# Designing a minibinder for a bacterial SUF Fe-S cluster assembly protein

How does a small protein grip a surface made largely of loops, where acidic, polar and oily groups lie close together? Covering the oily groups is favorable, but any charge or backbone polar group buried along with them loses its water and needs a new partner. That is the problem posed by this site on a bacterial SUF system Fe-S cluster assembly protein, whose sequence here may represent a single domain.

Target sequence: MDGSEDNGNQKSTVPNHTQICDEPEATGNGNSNLRNDIIAALREVYDPEIPLNVYDLGLIYKISVRPNCDVSIDMTLTSPNCPVAGSLPGEVESAAQSVDGVGKVSVDLVWDPPWDMDRMGEAAKLQLGLL

Starting minibinder, 94 residues: PSVLERAEARLDRLVDAAVRRASPDDRRQARTLLTLFKRMLSAPYERAAAAGPHPRVVLEMKLRLPSGRAYRLTAIIDGDRPSAALRELPPHQQ

Structure prediction before any mutation:
Amino acid sequence: MDGSEDNGNQKSTVPNHTQICDEPEATGNGNSNLRNDIIAALREVYDPEIPLNVYDLGLIYKISVRPNCDVSIDMTLTSPNCPVAGSLPGEVESAAQSVDGVGKVSVDLVWDPPWDMDRMGEAAKLQLGLL
Amino acid sequence: PSVLERAEARLDRLVDAAVRRASPDDRRQARTLLTLFKRMLSAPYERAAAAGPHPRVVLEMKLRLPSGRAYRLTAIIDGDRPSAALRELPPHQQ
């Protein structure tokens, strides 16, 4: 096992200046590493009936990363009467919280605008046969 | 059962009949798309029901299956009367 040789506990020692989570770069993609890690984690959370993750299904409306690394996520459900309405926000919160370097996570369930199929990406639509 | 539940039951029967002898991949995809369609039906219905005593909703979606077979699925709720239709489309159409 090579795990002990790794000394890969990067969470505890960051030699850079400060852990700045909302750092605007010249390109406007400045905090993309943490945001990308959150997106990857959200892609592991699946709808229990539709075989797509919540990010590719278009349920995540906004991911905001603050300078202190706190994260706010606005999400919706495919309908207000969805039988799984109570479980997905908690799964989204847990997935985002599992990302190294993330502070406090809050998830808000929003209903405006309502979800529709056009919120799915083209690859997801192709996989489901909507294109 | 509510009018929405009755609409959903009609959609189930139509899609199940259309794919009864289809490949396993087609059946799985049709069921996934049907689930999605039912979820899309509830929000327009609830808005229409909140707006007045006689809600009227029409929802339509194309379903394209892995085999290349395609359908137009339609649901109509007119007050307390649901209806549904499923029409096979030519495989090459836009």
């Amino acid at each position: 096992m090579d795990g002990s040789e790794d000394n890969g506990n990067q969470k505890s020692t960051v030699p850079n200046h400060t852990q700045i989570c909302d750092e605007p770069e010249a390109t406007g993609n400045g905090n993309s590493n943490l945001r990308n890690d959150i997106i990857a984690a959200l892609r592991e959370v699946y709808d229990p009936e539709i075989p797509l993750n919540v990010y590719d299904l278009g349920l995540i409306y906004k991911i905001s990363v603050r300078p202190n690394c706190d994260v706010s996520i606005d999400m919706t459900l495919t309908s207000p009467n969805c039988p799984v309405a109570g479980s997905l926000p908690g799964e989204v919160e847990s997935a985002a919280q599992s990302v190294d370097g993330v502070g406090k996570v809050s998830v808000d369930l929003v209903w405006d605008p309502p979800w529709d199929m056009d919120r799915m990406g083209e690859a997801a639509k192709l996989q489901l046969g909507l294109l | 059962p509510s009018v929405l539940e009755r609409a959903e039951a009609r959609l189930d029967r139509l899609v199940d009949a259309a794919v009864r002898r289809a490949s396993p991949d087609d059946r799985r995809q049709a069921r996934t798309l049907l689930t999605l369609f039912k979820r899309m039906l509830s929000a327009p219905y609830e808005r229409a029901a909140a707006a007045g005593p006689h809600p009227r909703v029409v929802l339509e979606m194309k379903l394209r299956l892995p085999s290349g077979r395609a359908y137009r699925l339609t649901a109509i709720i007119d007050g307390d009367r649901p209806s549904a239709a499923l029409r096979e489309l030519p495989p090459h159409q836009q």

All structures and binding outcomes here are computed predictions, and none comes from an experiment. Each variant mutates the binder and is compared with the working design, the best one so far. At first that is the starting minibinder, which has no reliable modelled position on the target.

## Variant 1

What do Leu36→Gln + Glu46→Asp, both in the binder's second helix, do to the starting design?

Result: Predicted binding is weaker. An oily side chain becomes polar and an acidic one shortens. Neither version docks convincingly, so there are no dependable contacts to explain the difference.

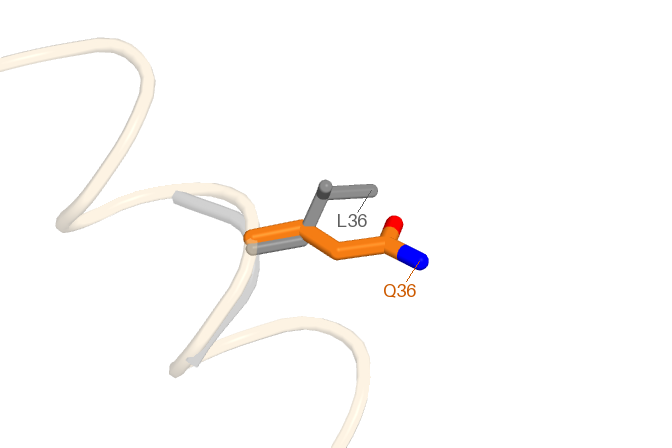
Leu36→Gln with the old binder laid onto the new pose, old side chain in gray and new in orange; target residues, blue in these close-ups, are too distant to appear here. Dashes in these pictures mark polar contacts in a single prediction; only those that persist from model to model count as bonds in the text.

## Variant 2

How does Leu36→Ile in the second helix + Arg64→Leu in the first strand fare?

Result: The pair comes out behind in the prediction. Isoleucine branches closer to the backbone than leucine, and position 64 gives up a positive charge. The binder's placement stays uncertain, and neither mutation can be singled out.

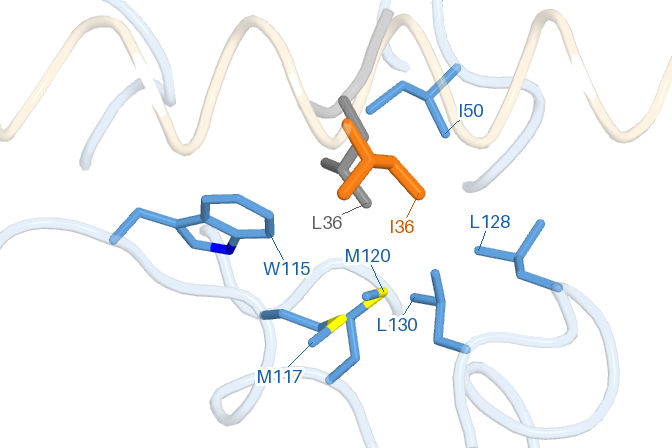
Leu36→Ile, with target residues including Ile50, Trp115, Met117 and Leu130.

## Variant 3

What about Thr35→Phe + Leu36→Ile + Met61→Ile?

Result: This variant is predicted to bind more weakly. The second helix gains an aromatic ring, and the first strand trades flexible methionine for a stiffer, branched residue. The added oily surface does not produce a well-defined complex.

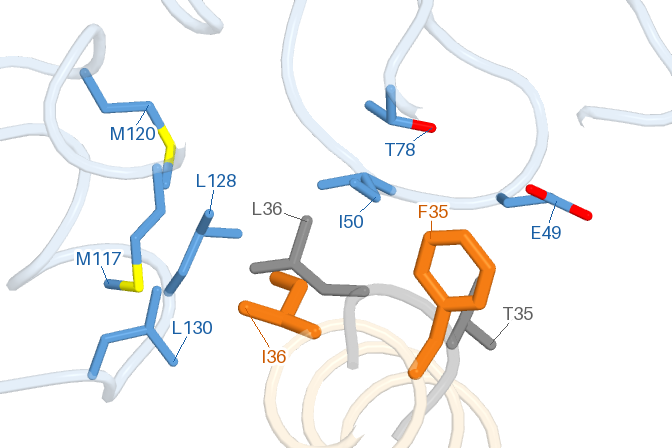
Leu36→Ile and Thr35→Phe, with target residues including Glu49, Ile50, Thr78 and Met117.

## Variant 4

Where does Thr32→Val + Arg39→His + Arg64→Leu leave the design?

Result: It falls behind in the prediction. The second helix loses a hydroxyl at 32, and both arginines give way to shorter, largely uncharged residues. Losing positive charge could hurt against an acidic target, but no trustworthy pose supports that inference.

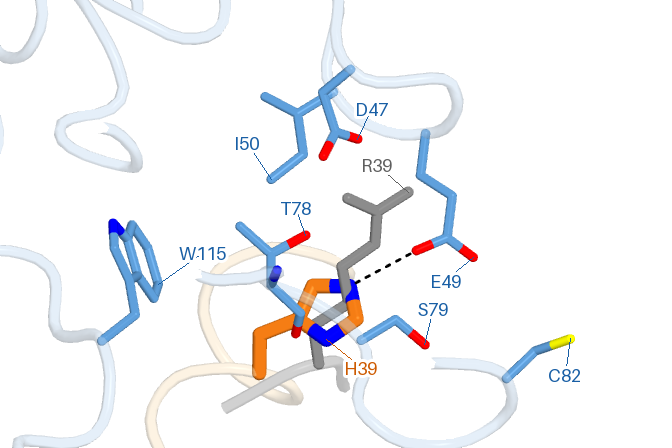
Arg39→His, with target residues including Asp47, Glu49, Thr78 and Ser79.

## Variant 5

What follows from Thr32→Glu + Met61→Leu + Arg64→Asn?

Result: Computed binding weakens. The binder gains an acid in its helix and loses a base in its strand, while position 61 stays hydrophobic. How the two proteins meet is still unresolved, and so is the cause.

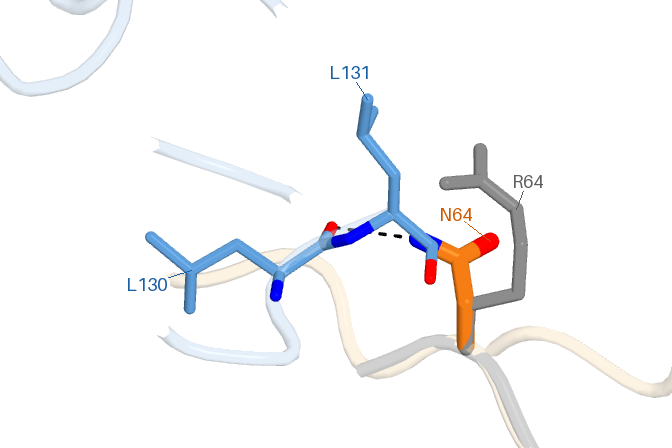
Arg64→Asn with the old binder laid onto the new pose, beside the target's Leu130 and Leu131.

## Variant 6

How does the binder respond to Arg39→Tyr + Arg64→Leu?

Result: The prediction places it behind the working design. Tyrosine can donate a hydrogen bond, as arginine can, but it cannot normally form a salt bridge. The model offers no settled arrangement in which to judge either mutation.

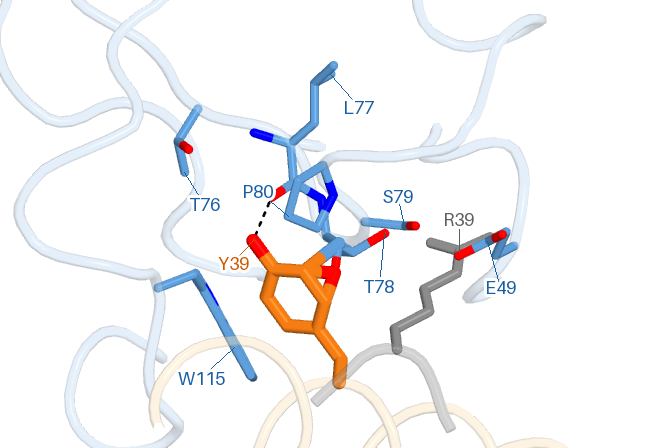
Arg39→Tyr, with target residues including Glu49, Thr78, Ser79 and Trp115.

## Variant 7

What does Arg64→Tyr do by itself?

Result: It weakens predicted binding. Tyrosine generally suits a strand, so the loss may reflect arginine's charge or flexibility instead. With the docking in doubt, that remains a guess.

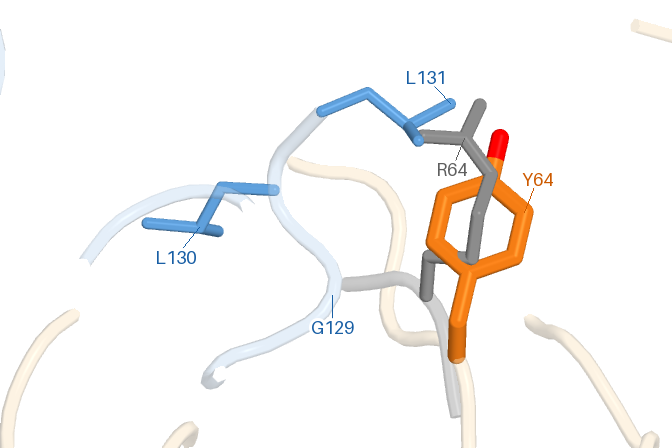
Arg64→Tyr, beside the target's Gly129, Leu130 and Leu131.

## Variant 8

What comes of introducing rings with Leu36→Phe + Met61→Tyr + Arg64→His?

Result: The combination comes out behind in the prediction. Rings offer broad packing surfaces but adapt less readily than the side chains they replace. No credible binding position emerges to show whether that matters here.

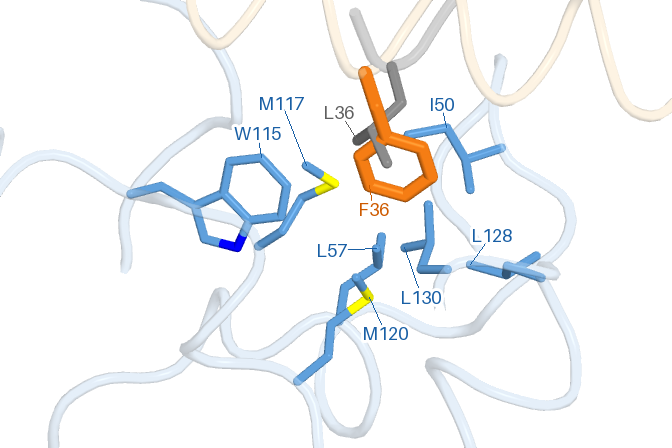
Leu36→Phe, with target residues including Ile50, Trp115, Met117 and Met120.

## Variant 9

What happens when Arg39→Glu reverses a charge in the second helix?

Result: Weaker binding is predicted. The target is rich in acidic residues, so repulsion is a plausible cause, although neither structure is certain enough to identify a particular pairing.

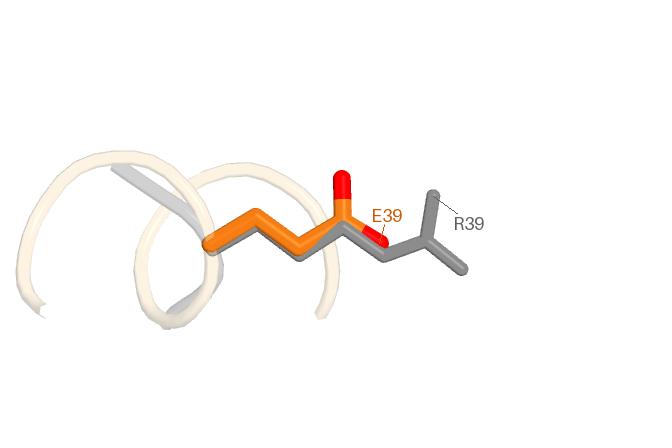
Arg39→Glu with the old binder laid onto the new pose, and no target residue near enough to draw.

## Variant 10

How does Leu36→Ala + Glu46→Lys compare?

Result: It trails in the prediction. The second helix loses hydrophobic bulk and gains positive charge, yet still finds no definite place on the target. Making the binder more positive is evidently no guarantee. All mutations so far are set aside.

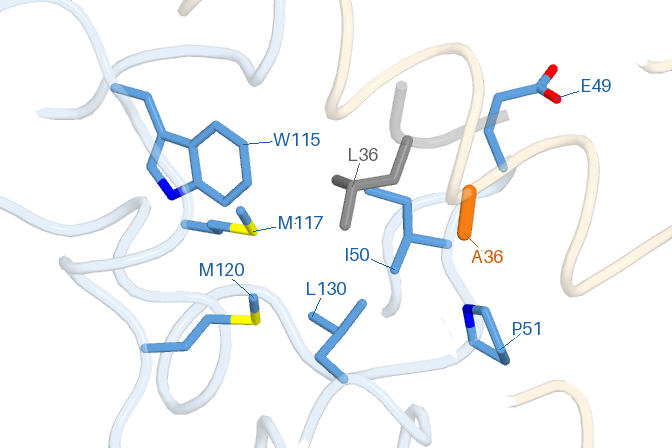
Leu36→Ala, with target residues including Ile50, Pro51, Trp115 and Met117.

## Variant 11

What do Gln29→Arg + Leu33→Ile, a turn apart in the second helix, bring?

Result: Predicted binding is stronger, and this becomes the working design. The binder now has a well-defined pose. Its Arg29 hydrogen-bonds to the backbone of the target's Gln127 and lies against Leu128 and Gly129, while its Ile33 rests on the target's Leu130.

Arginine suits such a spot because its long stem can cover oily surface while its tip donates hydrogen bonds to backbone carbonyls. The pair may anchor the target's C-terminal tail, though this variant cannot divide the credit.

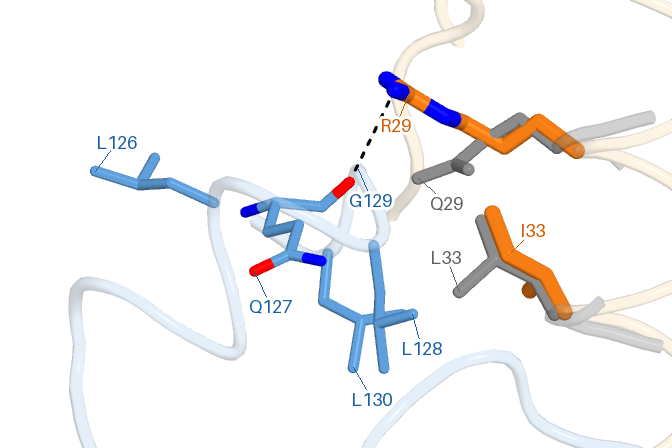
Gln29→Arg and Leu33→Ile, beside the target's Leu126 through Leu130.

## Variant 12

What is the effect of Ile33→Glu + Ala70→Gly, the latter in the second strand?

Result: Predicted binding is far weaker, and the defined pose is lost. The binder's Ile33 had covered the target's Leu130, and its Ala70 had only grazed Leu131. A carboxylate is a poor partner for leucine, and glycine can loosen a strand. Either or both could be responsible, and neither is kept.

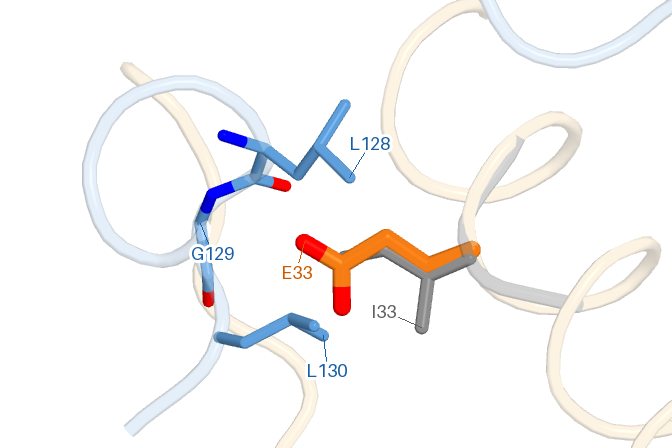
Ile33→Glu with the variant laid onto the earlier design's pose, beside the target's Leu128, Gly129 and Leu130.

## Variant 13

How does Thr32→Ser fare alongside Ser83→Ala + Leu86→Ile in the third strand?

Result: The variant comes out behind in the prediction and is dropped. The binder's Thr32 touches the target's Ile50 and Pro51, whereas serine, a methyl group smaller, retains only Pro51. The binder's Thr35 also leaves Ile50, while its Leu36 and Arg39 move into contact with it.

Poorer packing by the threonines may explain the loss. Positions 83 and 86 have no persistent contact with the target before or after, but could act through the binder's fold.

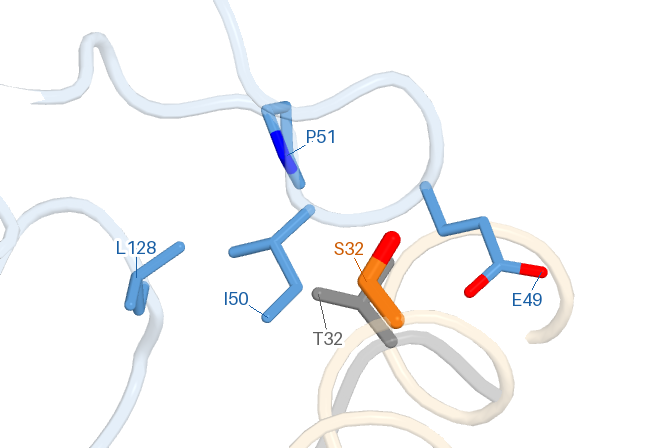
Thr32→Ser, with the target's Glu49, Ile50, Pro51 and Leu128.

## Variant 14

What does Leu63→Phe do in the first strand?

Result: Predicted binding is much stronger, and Phe63 joins the working design. The old leucine only brushes the target's Gly129 and Leu131. The new ring brushes these and Leu130 too.

Such light contacts do not explain so large a gain. The ring might steady the binder's strand beside the target's tail, but that is an inference.

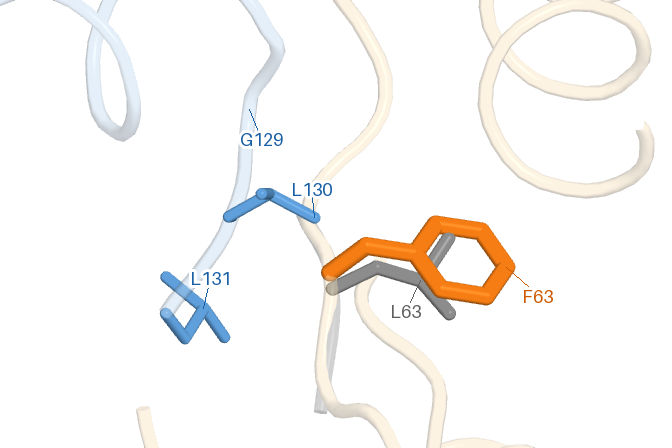
Leu63→Phe, beside the target's Gly129, Leu130 and Leu131.

## Variant 15

Can Arg39→Lys substitute one positive side chain for another?

Result: Lysine comes out behind in the prediction, so arginine stays. The binder's Arg39 forms salt bridges with the target's Asp47 and Glu49, hydrogen-bonds to Thr78, and sits against Thr78, Ser79 and Cys82. Lysine keeps Glu49 and Thr78 but loses the others.

Elsewhere, the binder's Ser42 loses a hydrogen bond to the target's Ser79, and binder Arg47 parts from target Pro114, although binder Leu36 gains contact with target Leu130. Arginine's broad, flat tip probably spans this polar cluster better than lysine's single amino group. That would also fit the earlier variants with histidine, tyrosine or glutamate here.

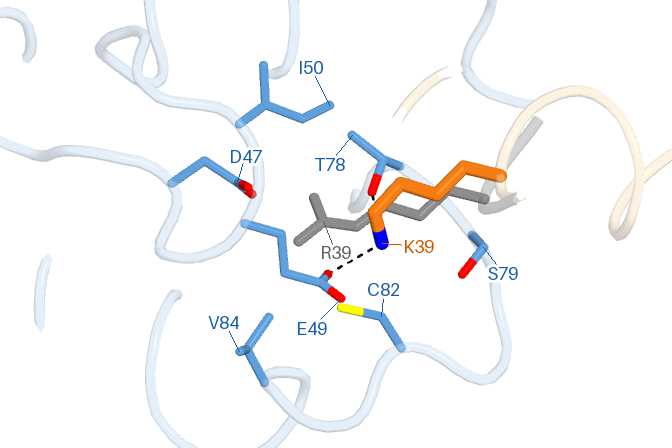
Arg39→Lys, with target residues including Asp47, Glu49, Thr78, Ser79 and Cys82.

## Variant 16

What changes with Ala43→Gly in the second helix?

Result: Predicted binding is essentially unchanged, and the mutation is not adopted. Alanine skims the target's Ser79 and Pro80, and glycine skims only Pro80. The methyl group seems to contribute little.

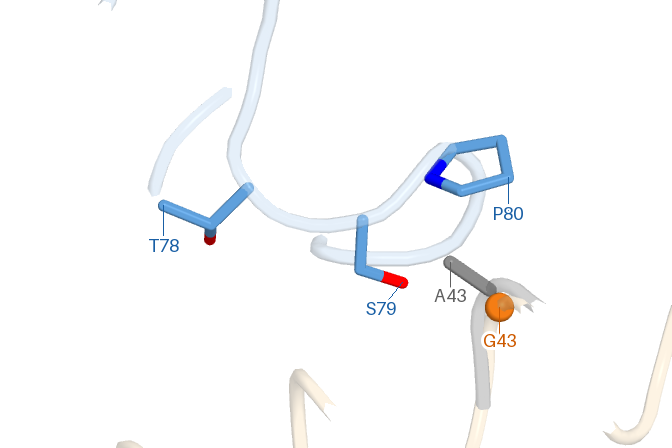
Ala43→Gly, beside the target's Thr78, Ser79 and Pro80.

## Variant 17

What happens with Ile33→Leu + Ala43→Gly + Pro44→Ala, all in the second helix?

Result: The trio comes out ahead in the prediction and becomes the working design. The binder's Leu33 reaches the target's Leu128 as well as Leu130. Gly43 lightly touches the target's Ser79 and Pro80, as alanine did, and position 44 has no lasting target contact in either form. The hydrogen bond from binder Ser42 to target Ser79 disappears.

Since Gly43 alone made no difference, the gain may come from leucine's wider packing, from removing a helix-disrupting proline, or from the combination. Leucine is also the original residue at 33, which suggests that Arg29 mattered more in variant 11.

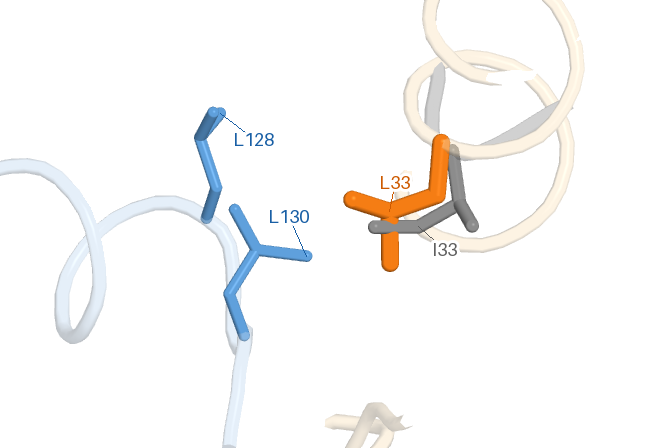
Ile33→Leu, beside the target's Leu128 and Leu130.

## Variant 18

How does Met40→Ile in the second helix compare?

Result: The two designs are about level in the prediction, and methionine stays. Both side chains nestle against the target's Trp115 and Met117, so this hydrophobic patch appears to accept either shape.

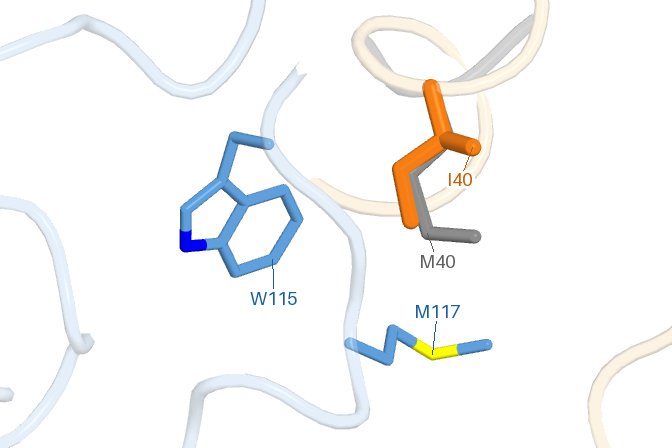
Met40→Ile, beside the target's Trp115 and Met117.

## The final design

The best design overall is variant 17. It has a confidently modelled interface and far stronger predicted binding than the start, from which it differs by Gln29→Arg + Ala43→Gly + Pro44→Ala + Leu63→Phe.

Final sequence: PSVLERAEARLDRLVDAAVRRASPDDRRRARTLLTLFKRMLSGAYERAAAAGPHPRVVLEMKFRLPSGRAYRLTAIIDGDRPSAALRELPPHQQ

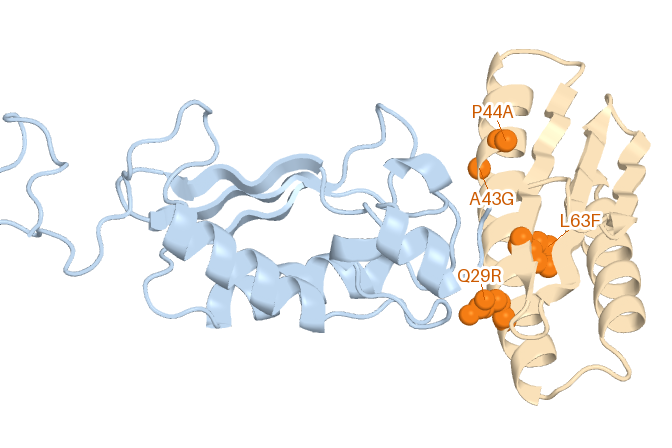
The whole final complex, with the target in pale blue, the binder in pale orange and side chains that differ from the start as orange spheres.

## What does this target want from a binder?

The predictions favor a helix and a strand that hold the target's tail together. On the binder's helix, Arg29 hydrogen-bonds to the backbone of the target's Gln127 and Leu128, and hydrophobic Leu33 covers Leu128 and Leu130. On the strand, binder Lys62 and Arg64 pair backbone to backbone with target Leu131 and Gly129, respectively, and both pack against Leu131. Between them, phenylalanine is strongly preferred to leucine at 63.

Along the rest of the helix, the predictions favor arginine at 39 for the target's Asp47, Glu49 and Thr78. The binder's Thr32 and Thr35 provide compact packing around target Ile50. Oily side chains at binder positions 36, 40 and 61 cover the target's Trp115, Met117 and Leu130 between them, with methionine or isoleucine serving at 40. Binder Glu46 hydrogen-bonds to target Asn81, and binder Arg47 rests on target Pro114.

The predictions argue against replacing Arg39, even with lysine. They also disfavor an acid at 33, a smaller residue at 32, and the substitutions tried at 36, 61 and 64, though that evidence comes from combined mutations or uncertain poses.